The target is the probable transcription termination protein NusA from Nitrososphaerota, or possibly one domain of it. Its binding site is a largely helical surface bordered by loops and a strand, addressed here by a helical minibinder of 88 residues.

Target: MTDEEIKLTEREMRLVSLFQSYTGATVLDCLADDDQIVFLVREGEFGRAIGKKGVKIQELSNLLKKRLKVVEYCGDAASFLSNAVKPAKAREVKIVPGKDGQLTAIIRVDPEDKAMVIGRGGRNVGIVRRMAKRHFKIERVVIE

Starting binder: DAARIILELEKKATTPEDRKFVIQLKIVQRAYDLVFEELDKSGGPLTRAQIRRILRDAARYFEREAKKYGVPADEMENNLEFLLRFIQ

Folding the sequences together gives this model.
């Protein structure tokens, strides 16, 4: 799939502005599907994004009629992917090159968390894959 | 959708803090209007320098209005970093 499709619409950019105003956190990326909007925030700002007047985040979620999720950026790809699958716990993250030089991330989670990480119809892991590709050029993500 | 959400928040605002927050949201959205209006006026691709200039002008607008209404003047900084990343 093409990574040249990494663009946000004006609507998405304005949603980010609302989120940043509600939380005071810096958003690095925004990804959405039918059920949720995921905000990738600057390293060190996760607590700011979540804990600053949680009522305002809930208000935004109610107004948007969508679940909001926050992922903290980390410059280390393995640590980033560990953050991306929360609240599941990543027991191990390996990033390995394939024969074609494309990177594959293998994320081991507890068996009871696997369905949650994949999400209905694969939607949640789809967002994890998009973030991994956009920010670390990781072409494949496998949940074990 | 931003404008509609802000209108709903304005109707529900009961404290001075709520009203100031609504004003902050409005100023940010107006700064975005300025950015996107300038982008729309362009007939073709813009250089990174031209985009940075548009963003700086929007930041100056926000700073002036934020001071006028007593809202934090640095709230646009996060928006400028985000916009610079994704407007190209």
């Amino acid at each position: 799939m093409t990574d040249e499709e990494i663009k946000l619409t004006e609507r998405e950019m304005r949603l980010v502005s609302l989120f940043q105003s509600y939380t005071g956190a810096t958003v690095l990326d925004c990804l959405a599907d039918d059920d949720q909007i995921v905000f990738l925030v600057r390293e060190g700002e996760f607590g700011r994004a979540i804990g600053k007047k949680g009522v305002k985040i809930q208000e935004l979620s109610n107004l948007l009629k969508k679940r909001l999720k926050v992922v903290e950026y980390c410059g280390d790809a393995a640590s980033f992917l560990s953050n991306a699958v929360k609240p599941a716990k990543a027991r191990e993250v390996k990033i390995v090159p394939g024969k074609d030089g494309q990177l594959t991330a293998i994320i081991r989670v507890d068996p009871e968390d696997k369905a949650m990480v994949i999400g209905r119809g694969g939607r949640n892991v789809g967002i994890v894959r998009r973030m991994a590709k956009r920010h670390f050029k990781i072409e494949r993500v496998v949940i074990e | 959708d931003a404008a509609r959400i802000i209108l709903e928040l304005e109707k529900k605002a009961t404290t001075p803090e709520d009203r100031k927050f609504v004003i902050q949201l409005k100023i940010v959205q107006r700064a975005y209007d300025l950015v996107f209006e300038e982008l729309d006026k362009s007939g073709g691709p813009l250089t990174r320098a031209q985009i940075r200039r548009i963003l700086r002008d929007a930041a100056r607008y926000f700073e002036r209005e934020a001071k006028k209404y007593g809202v934090p003047a640095d709230e646009m900084e996060n928006n400028l970093e985000f916009l610079l990343r994704f407007i190209q």

The structures and every effect on binding are computed, not measured, and reflect how a predictive model judges the interface. Each round makes one replacement in the best design so far and is compared with it.

## Round 1: F86Q

If we introduce F86Q, in the binder's fourth helix, the prediction is tighter binding. Phe86 rests against the target's Ile6, Leu8 and Leu28. Glutamine touches Leu8 and Met13 and hydrogen-bonds to the backbone of Ile6 and Leu8, while its own backbone bonds to Lys7. This loop's exposed backbone probably suits an amide better than a ring. The replacement is carried forward.

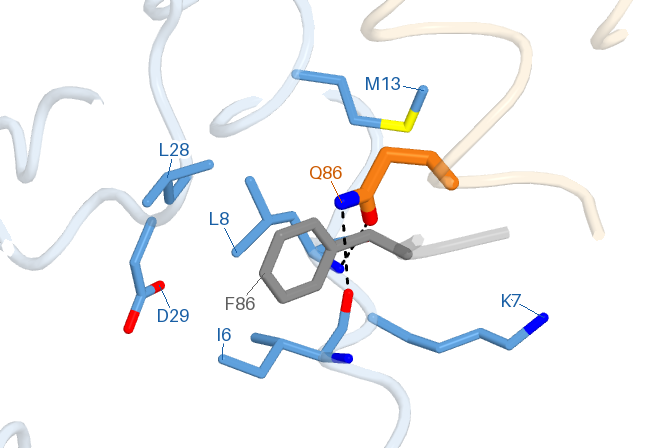
F86Q beside the target's Ile6, Lys7 and Leu8, with the old side chain gray, the new one orange and target residues blue. The close-ups each come from a single predicted structure, whose polar contacts are dashed; the text goes by what most predictions agree on, which may be fewer bonds.

## Round 2: F82M

On the matter of F82M, predicted binding suffers greatly. Phe82, a turn earlier, lies against the target's Leu8, Met13, Val16 and Gln20; methionine keeps only Leu8 and Val16. A slim, flexible chain seems unable to cover this mostly hydrophobic patch as a ring does.

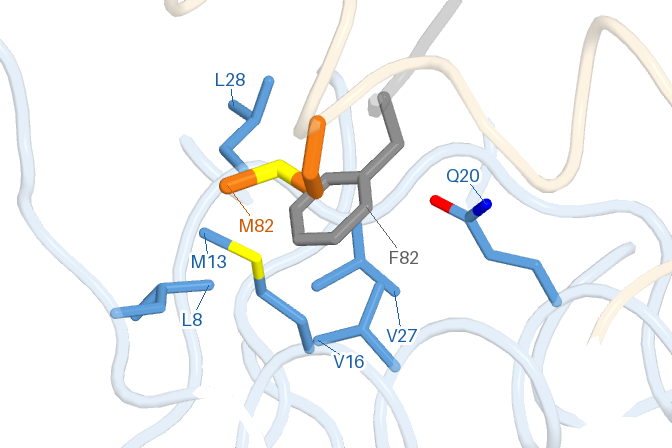
F82M with the target's Leu8, Met13, Val16 and Gln20.

## Round 3: N79I

Should N79I be adopted, the target is expected to be held far more weakly. Asn79, in the fourth helix, hydrogen-bonds to the target's Gln20, Ser21 and the backbone of Ser17. Isoleucine's side chain cannot form such bonds, but the variant cannot be placed reliably on the target, so its contacts are unknown.

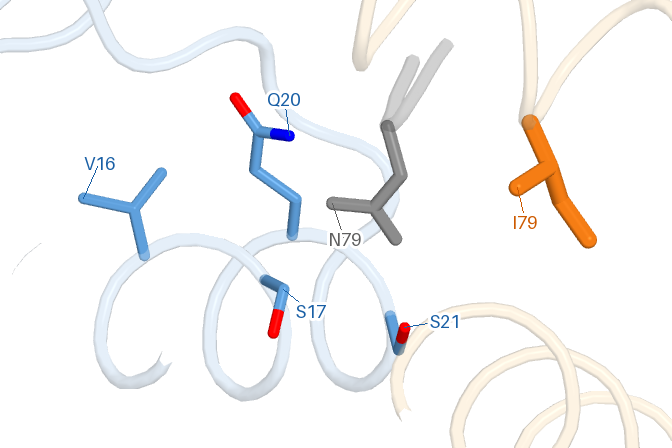
N79I, laid onto the earlier design's pose, near the target's Ser17, Gln20 and Ser21.

## Round 4: N78R

The predicted binding outlook for N78R is positive. The neighboring Asn78 engages the target's Gln20 and the backbone of Ala25. Arginine stretches along Gln20, Gly24 and Thr26 and hydrogen-bonds to the Gly24 backbone. Its reach along this loop apparently outweighs both the nearby positive charge of the target's Arg48 and the loss of the bond from binder Asn79 to Gln20. The best design so far now carries F86Q and N78R.

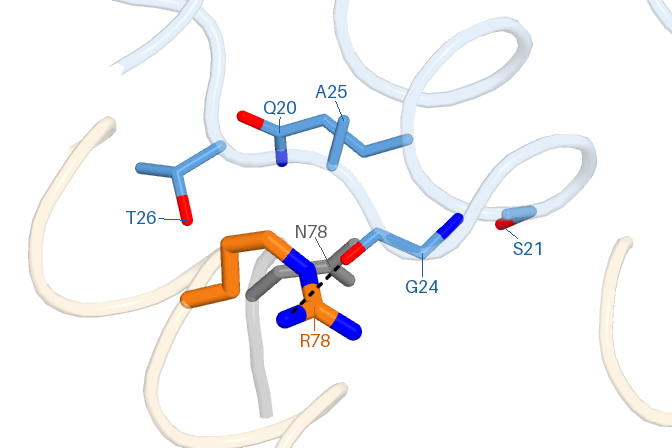
N78R alongside the target's Gln20, Gly24, Ala25 and Thr26.

## Round 5: A66L

With A66L, the prediction is looser binding. Neither residue at this third-helix position keeps a contact with the target, yet the binder's Glu81 loses its salt bridge to the target's Arg42, and its Gln88 a bond to Lys7. Extra bulk may shift the helices, but direct contacts do not explain the result.

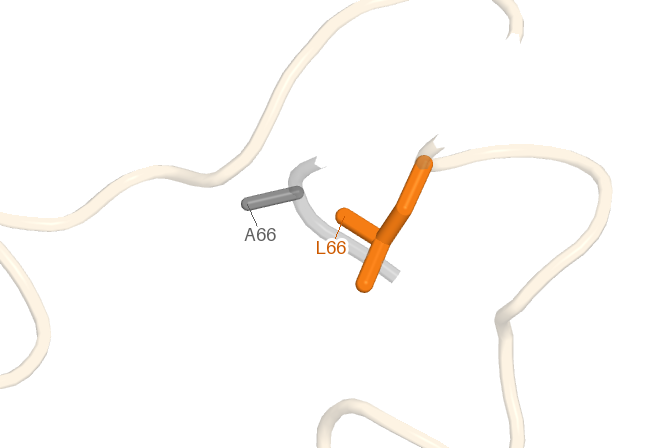
A66L, with the old binder laid onto the new pose and no target residue close enough to draw.

## Round 6: R85L

As for R85L, modelled binding suffers. Arg85, in the fourth helix, hydrogen-bonds to the backbone of the target's Val27 and, through its own backbone, to Lys7. Leucine loses these bonds and only grazes the target's Ile6 and Leu28. Slight hydrophobic contact seems a poor exchange for a long hydrogen-bond donor.

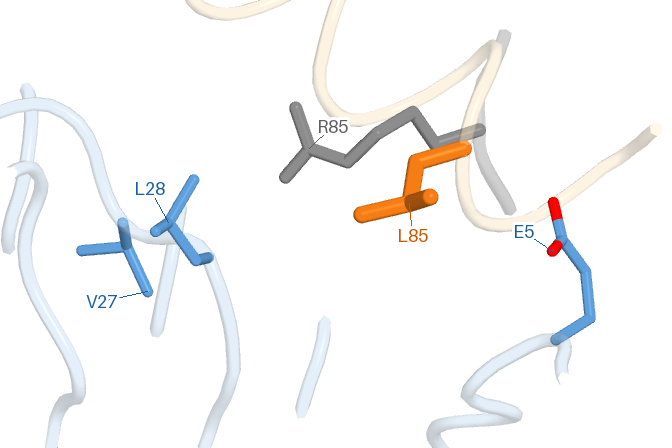
R85L near the target's Glu5, Val27 and Leu28.

## Round 7: N79I

Should N79I be adopted now that Arg78 is present, the expected hold on the target is far weaker. Asn79 here only brushes the target's Ser17 and Gln20, and isoleucine makes no lasting contact. Binder Arg78 also leaves the target's Gly24. So little direct contact hardly explains the drop; a branched, nonpolar residue may unsettle its neighbors in these polar surroundings.

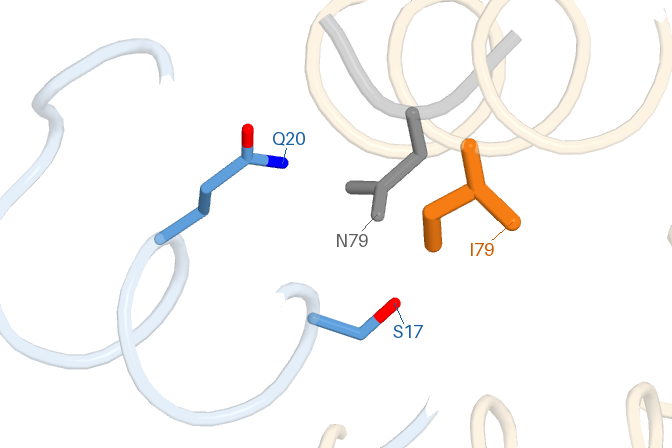
N79I near the target's Ser17 and Gln20.

## Round 8: E75K

For E75K, the computed outlook is negative. Glu75, in the fourth helix, lies against the target's Ser21 and hydrogen-bonds to it, whereas lysine finds no stable partner. A carboxylate readily accepts a bond from a serine hydroxyl, and lysine's ammonium group cannot, which may account for the loss.

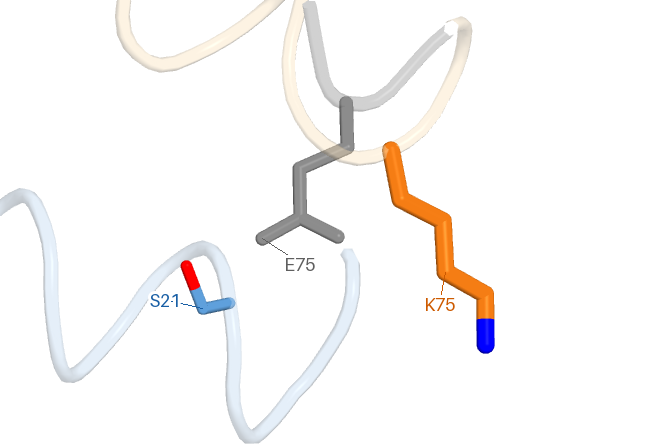
E75K beside the target's Ser21.

## Round 9: F82L

If we introduce F82L, we can expect looser binding. Phe82 spans the target's Leu8, Met13 and Val16, but leucine falls short of Leu8. The binder's Ile87 gains contact with Met13, without making up the difference. Hydrophobicity alone appears insufficient for this patch.

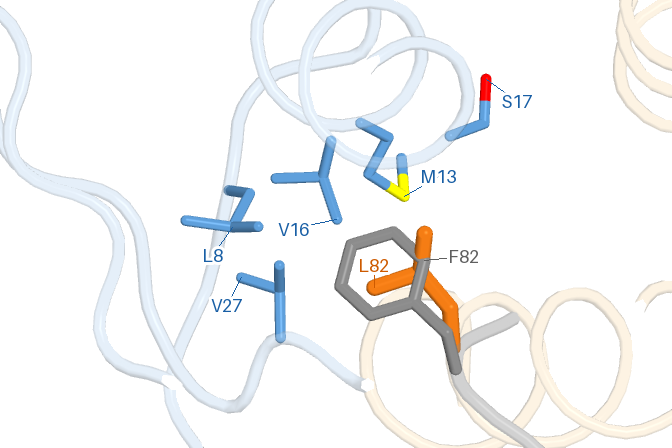
F82L among the target's Leu8, Met13 and Val16.

## Round 10: E8D

On the matter of E8D, predicted binding declines. Glu8, in the binder's first helix, lightly touches the target's Leu63, and the shorter aspartate does not. So slight a contact explains little; aspartate's lower preference for helices may contribute.

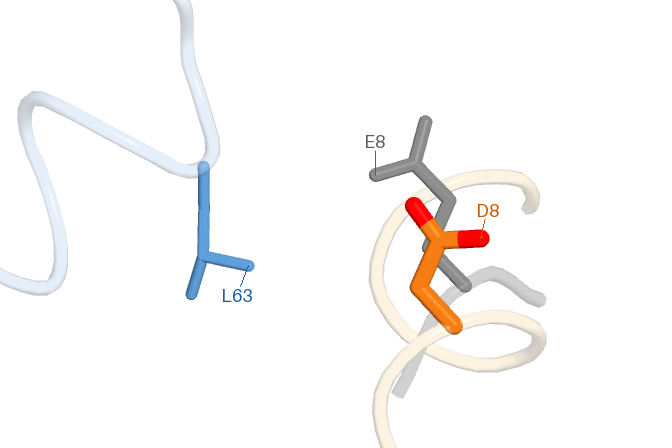
E8D near the target's Leu63.

## Round 11: R78Y

Should R78Y be adopted, the target is predicted to be held much more weakly. Tyrosine removes the like-charge pairing with the target's Arg48, but it only skims Gln20, Gly24 and Thr26 and loses the bond to the Gly24 backbone. A rigid ring probably cannot follow this loop as arginine does.

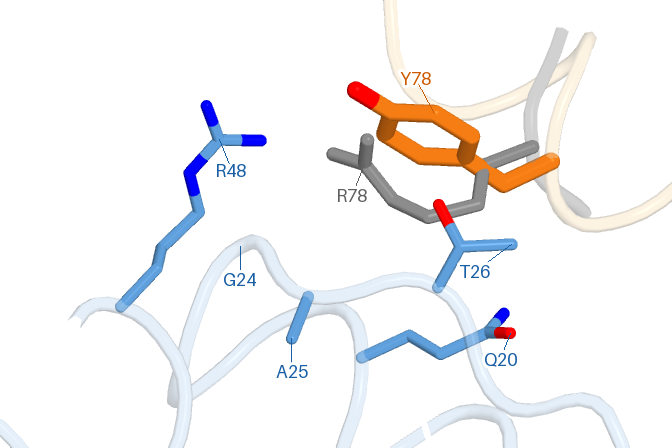
R78Y with the target's Gln20, Gly24, Thr26 and Arg48.

## Round 12: L83V

The modelled outlook for L83V is negative. Leucine and valine at this fourth-helix position both make only marginal contact with the target's Met13, so the interface offers no clear explanation. Valine, smaller and branched near the backbone, may support the helix less well.

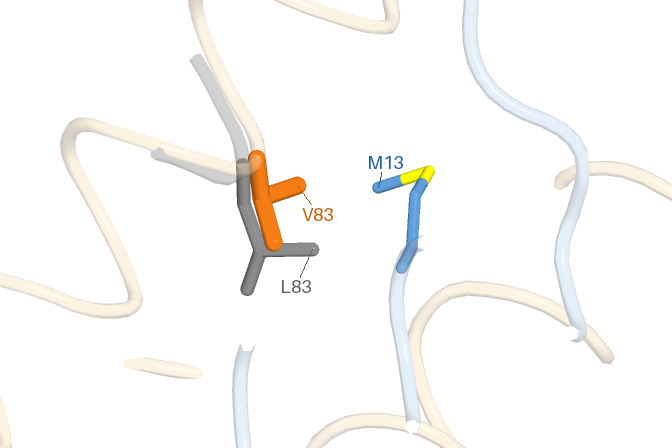
L83V near the target's Met13.

## Round 13: F82I

With F82I, the prediction is much looser binding. Isoleucine keeps the target's Met13 and Val16 and adds Gln20, but gives up Leu8. The binder's Arg85 and Gln86 also lose their backbone bonds to the target's Lys7. Like methionine and leucine, it covers only part of the Leu8, Met13 and Val16 patch, suggesting that the ring's breadth matters.

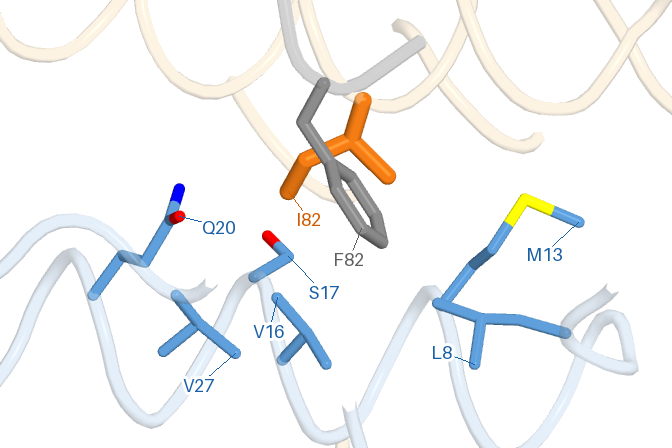
F82I among the target's Leu8, Met13, Val16 and Gln20.

## Round 14: I5A

As for I5A, computed binding suffers badly. Ile5, in the first helix, nestles among the target's Leu18, Leu63 and Leu64, while alanine reaches only Leu63. A lone methyl group likely leaves this leucine cluster underfilled.

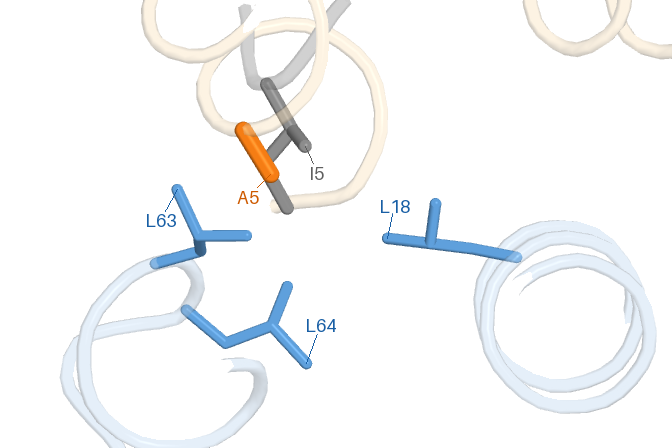
I5A facing the target's Leu18, Leu63 and Leu64.

## Round 15: F36Y

Should F36Y be adopted, the expected grip on the target is far weaker. Phe36, in the second helix, lies across the target's Glu10, Met13 and Arg14; tyrosine retains only Glu10. Binder Gln86 also loses its bond to the target's Leu8 backbone. The added hydroxyl may demand room or water, drawing the ring off the nonpolar parts of these side chains.

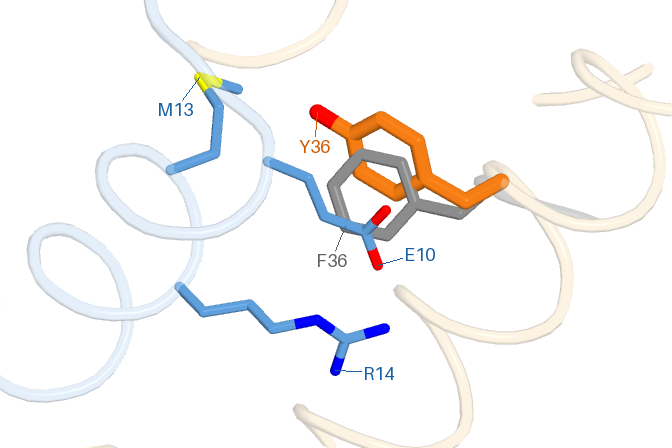
F36Y with the target's Glu10, Met13 and Arg14.

## Round 16: E81H

The predicted outlook for E81H is neutral. Glu81, in the fourth helix, forms a salt bridge with the target's Arg42, and histidine makes no persistent contact. The bridge thus appears dispensable, perhaps because water competes for both charges, and its disappearance in earlier rounds is unlikely to explain those losses alone. Without a gain, Glu81 stays.

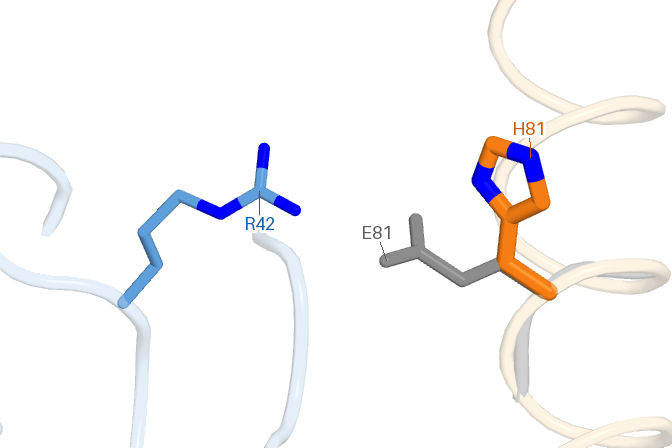
E81H near the target's Arg42.

## Round 17: F21E

If we introduce F21E, we can expect much looser binding. The binder's Phe21, in the second helix, covers the target's Ser21 and Tyr22; glutamate keeps only Tyr22. Farther off, bonds from the fourth helix to the target's Gly24 and Lys7 disappear. A charged group probably substitutes poorly for a ring against this uncharged, partly aromatic surface.

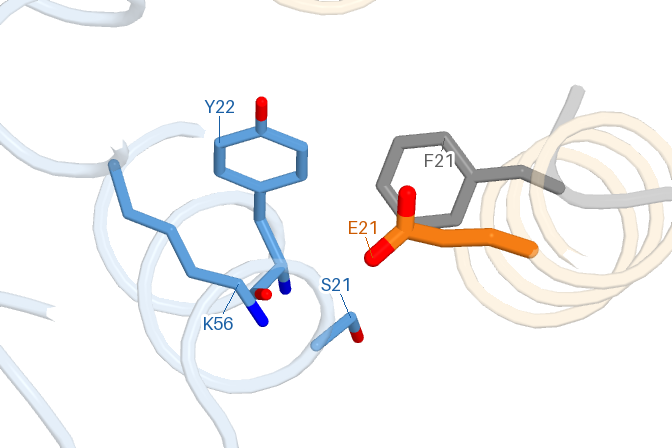
F21E near the target's Ser21, Tyr22 and Lys56.

## Round 18: F82M

On the matter of F82M, this time alongside Arg78, predicted binding again suffers greatly. Methionine holds the target's Leu8 and Val16 but misses Met13, as in round 2. The repetition suggests a poor local fit, whichever of the two residues occupies binder position 78.

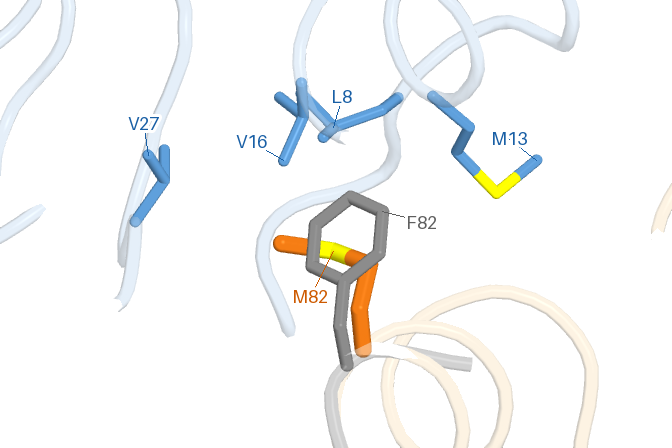
F82M among the target's Leu8, Met13, Val16 and Val27.

## What the target wants

The best design overall carries F86Q and N78R. It is predicted to bind far better than the starting binder, with a confidently modelled interface.

Final binder: DAARIILELEKKATTPEDRKFVIQLKIVQRAYDLVFEELDKSGGPLTRAQIRRILRDAARYFEREAKKYGVPADEMERNLEFLLRQIQ

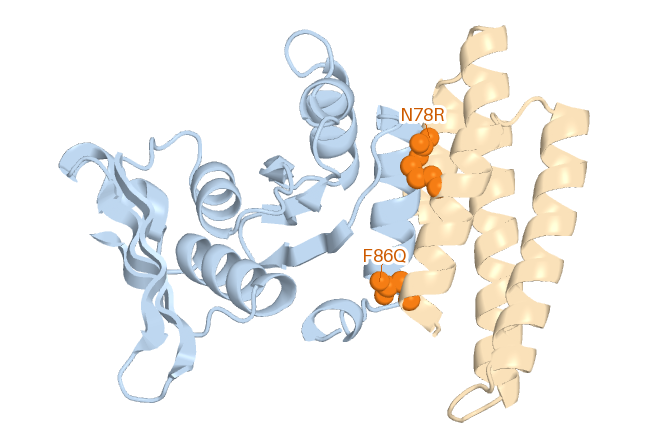
The final complex, with the target pale blue, the binder pale orange and side chains that differ from the start as orange spheres.

The predictions favor well-fitted hydrophobic anchors. Binder position 82 prefers phenylalanine spanning the target's Leu8, Met13 and Val16. Position 5 needs isoleucine's bulk among the target's leucines, while positions 21 and 36 favor phenylalanine against Tyr22 and Met13, respectively.

Where the target offers loop backbone, the predictions favor hydrogen-bonding side chains: Gln86 for the target's Ile6 and Leu8, Arg78 for Gly24, and Arg85 for Val27. They also favor keeping the binder's Glu75 opposite the target's Ser21 and its Asn79 near Ser17 and Gln20. The binder's Gln29 and Asp33 engage the target's Arg14 but remain untested, and the Glu81 salt bridge appears optional.

The changes to avoid, on these predictions, are shrinking an anchor, adding a hydroxyl or charge to one, and putting hydrophobic residues at the polar positions facing target backbone. Even the binder's Glu8, Ala66 and Leu83, with little or no target contact, fare better than the replacements tried.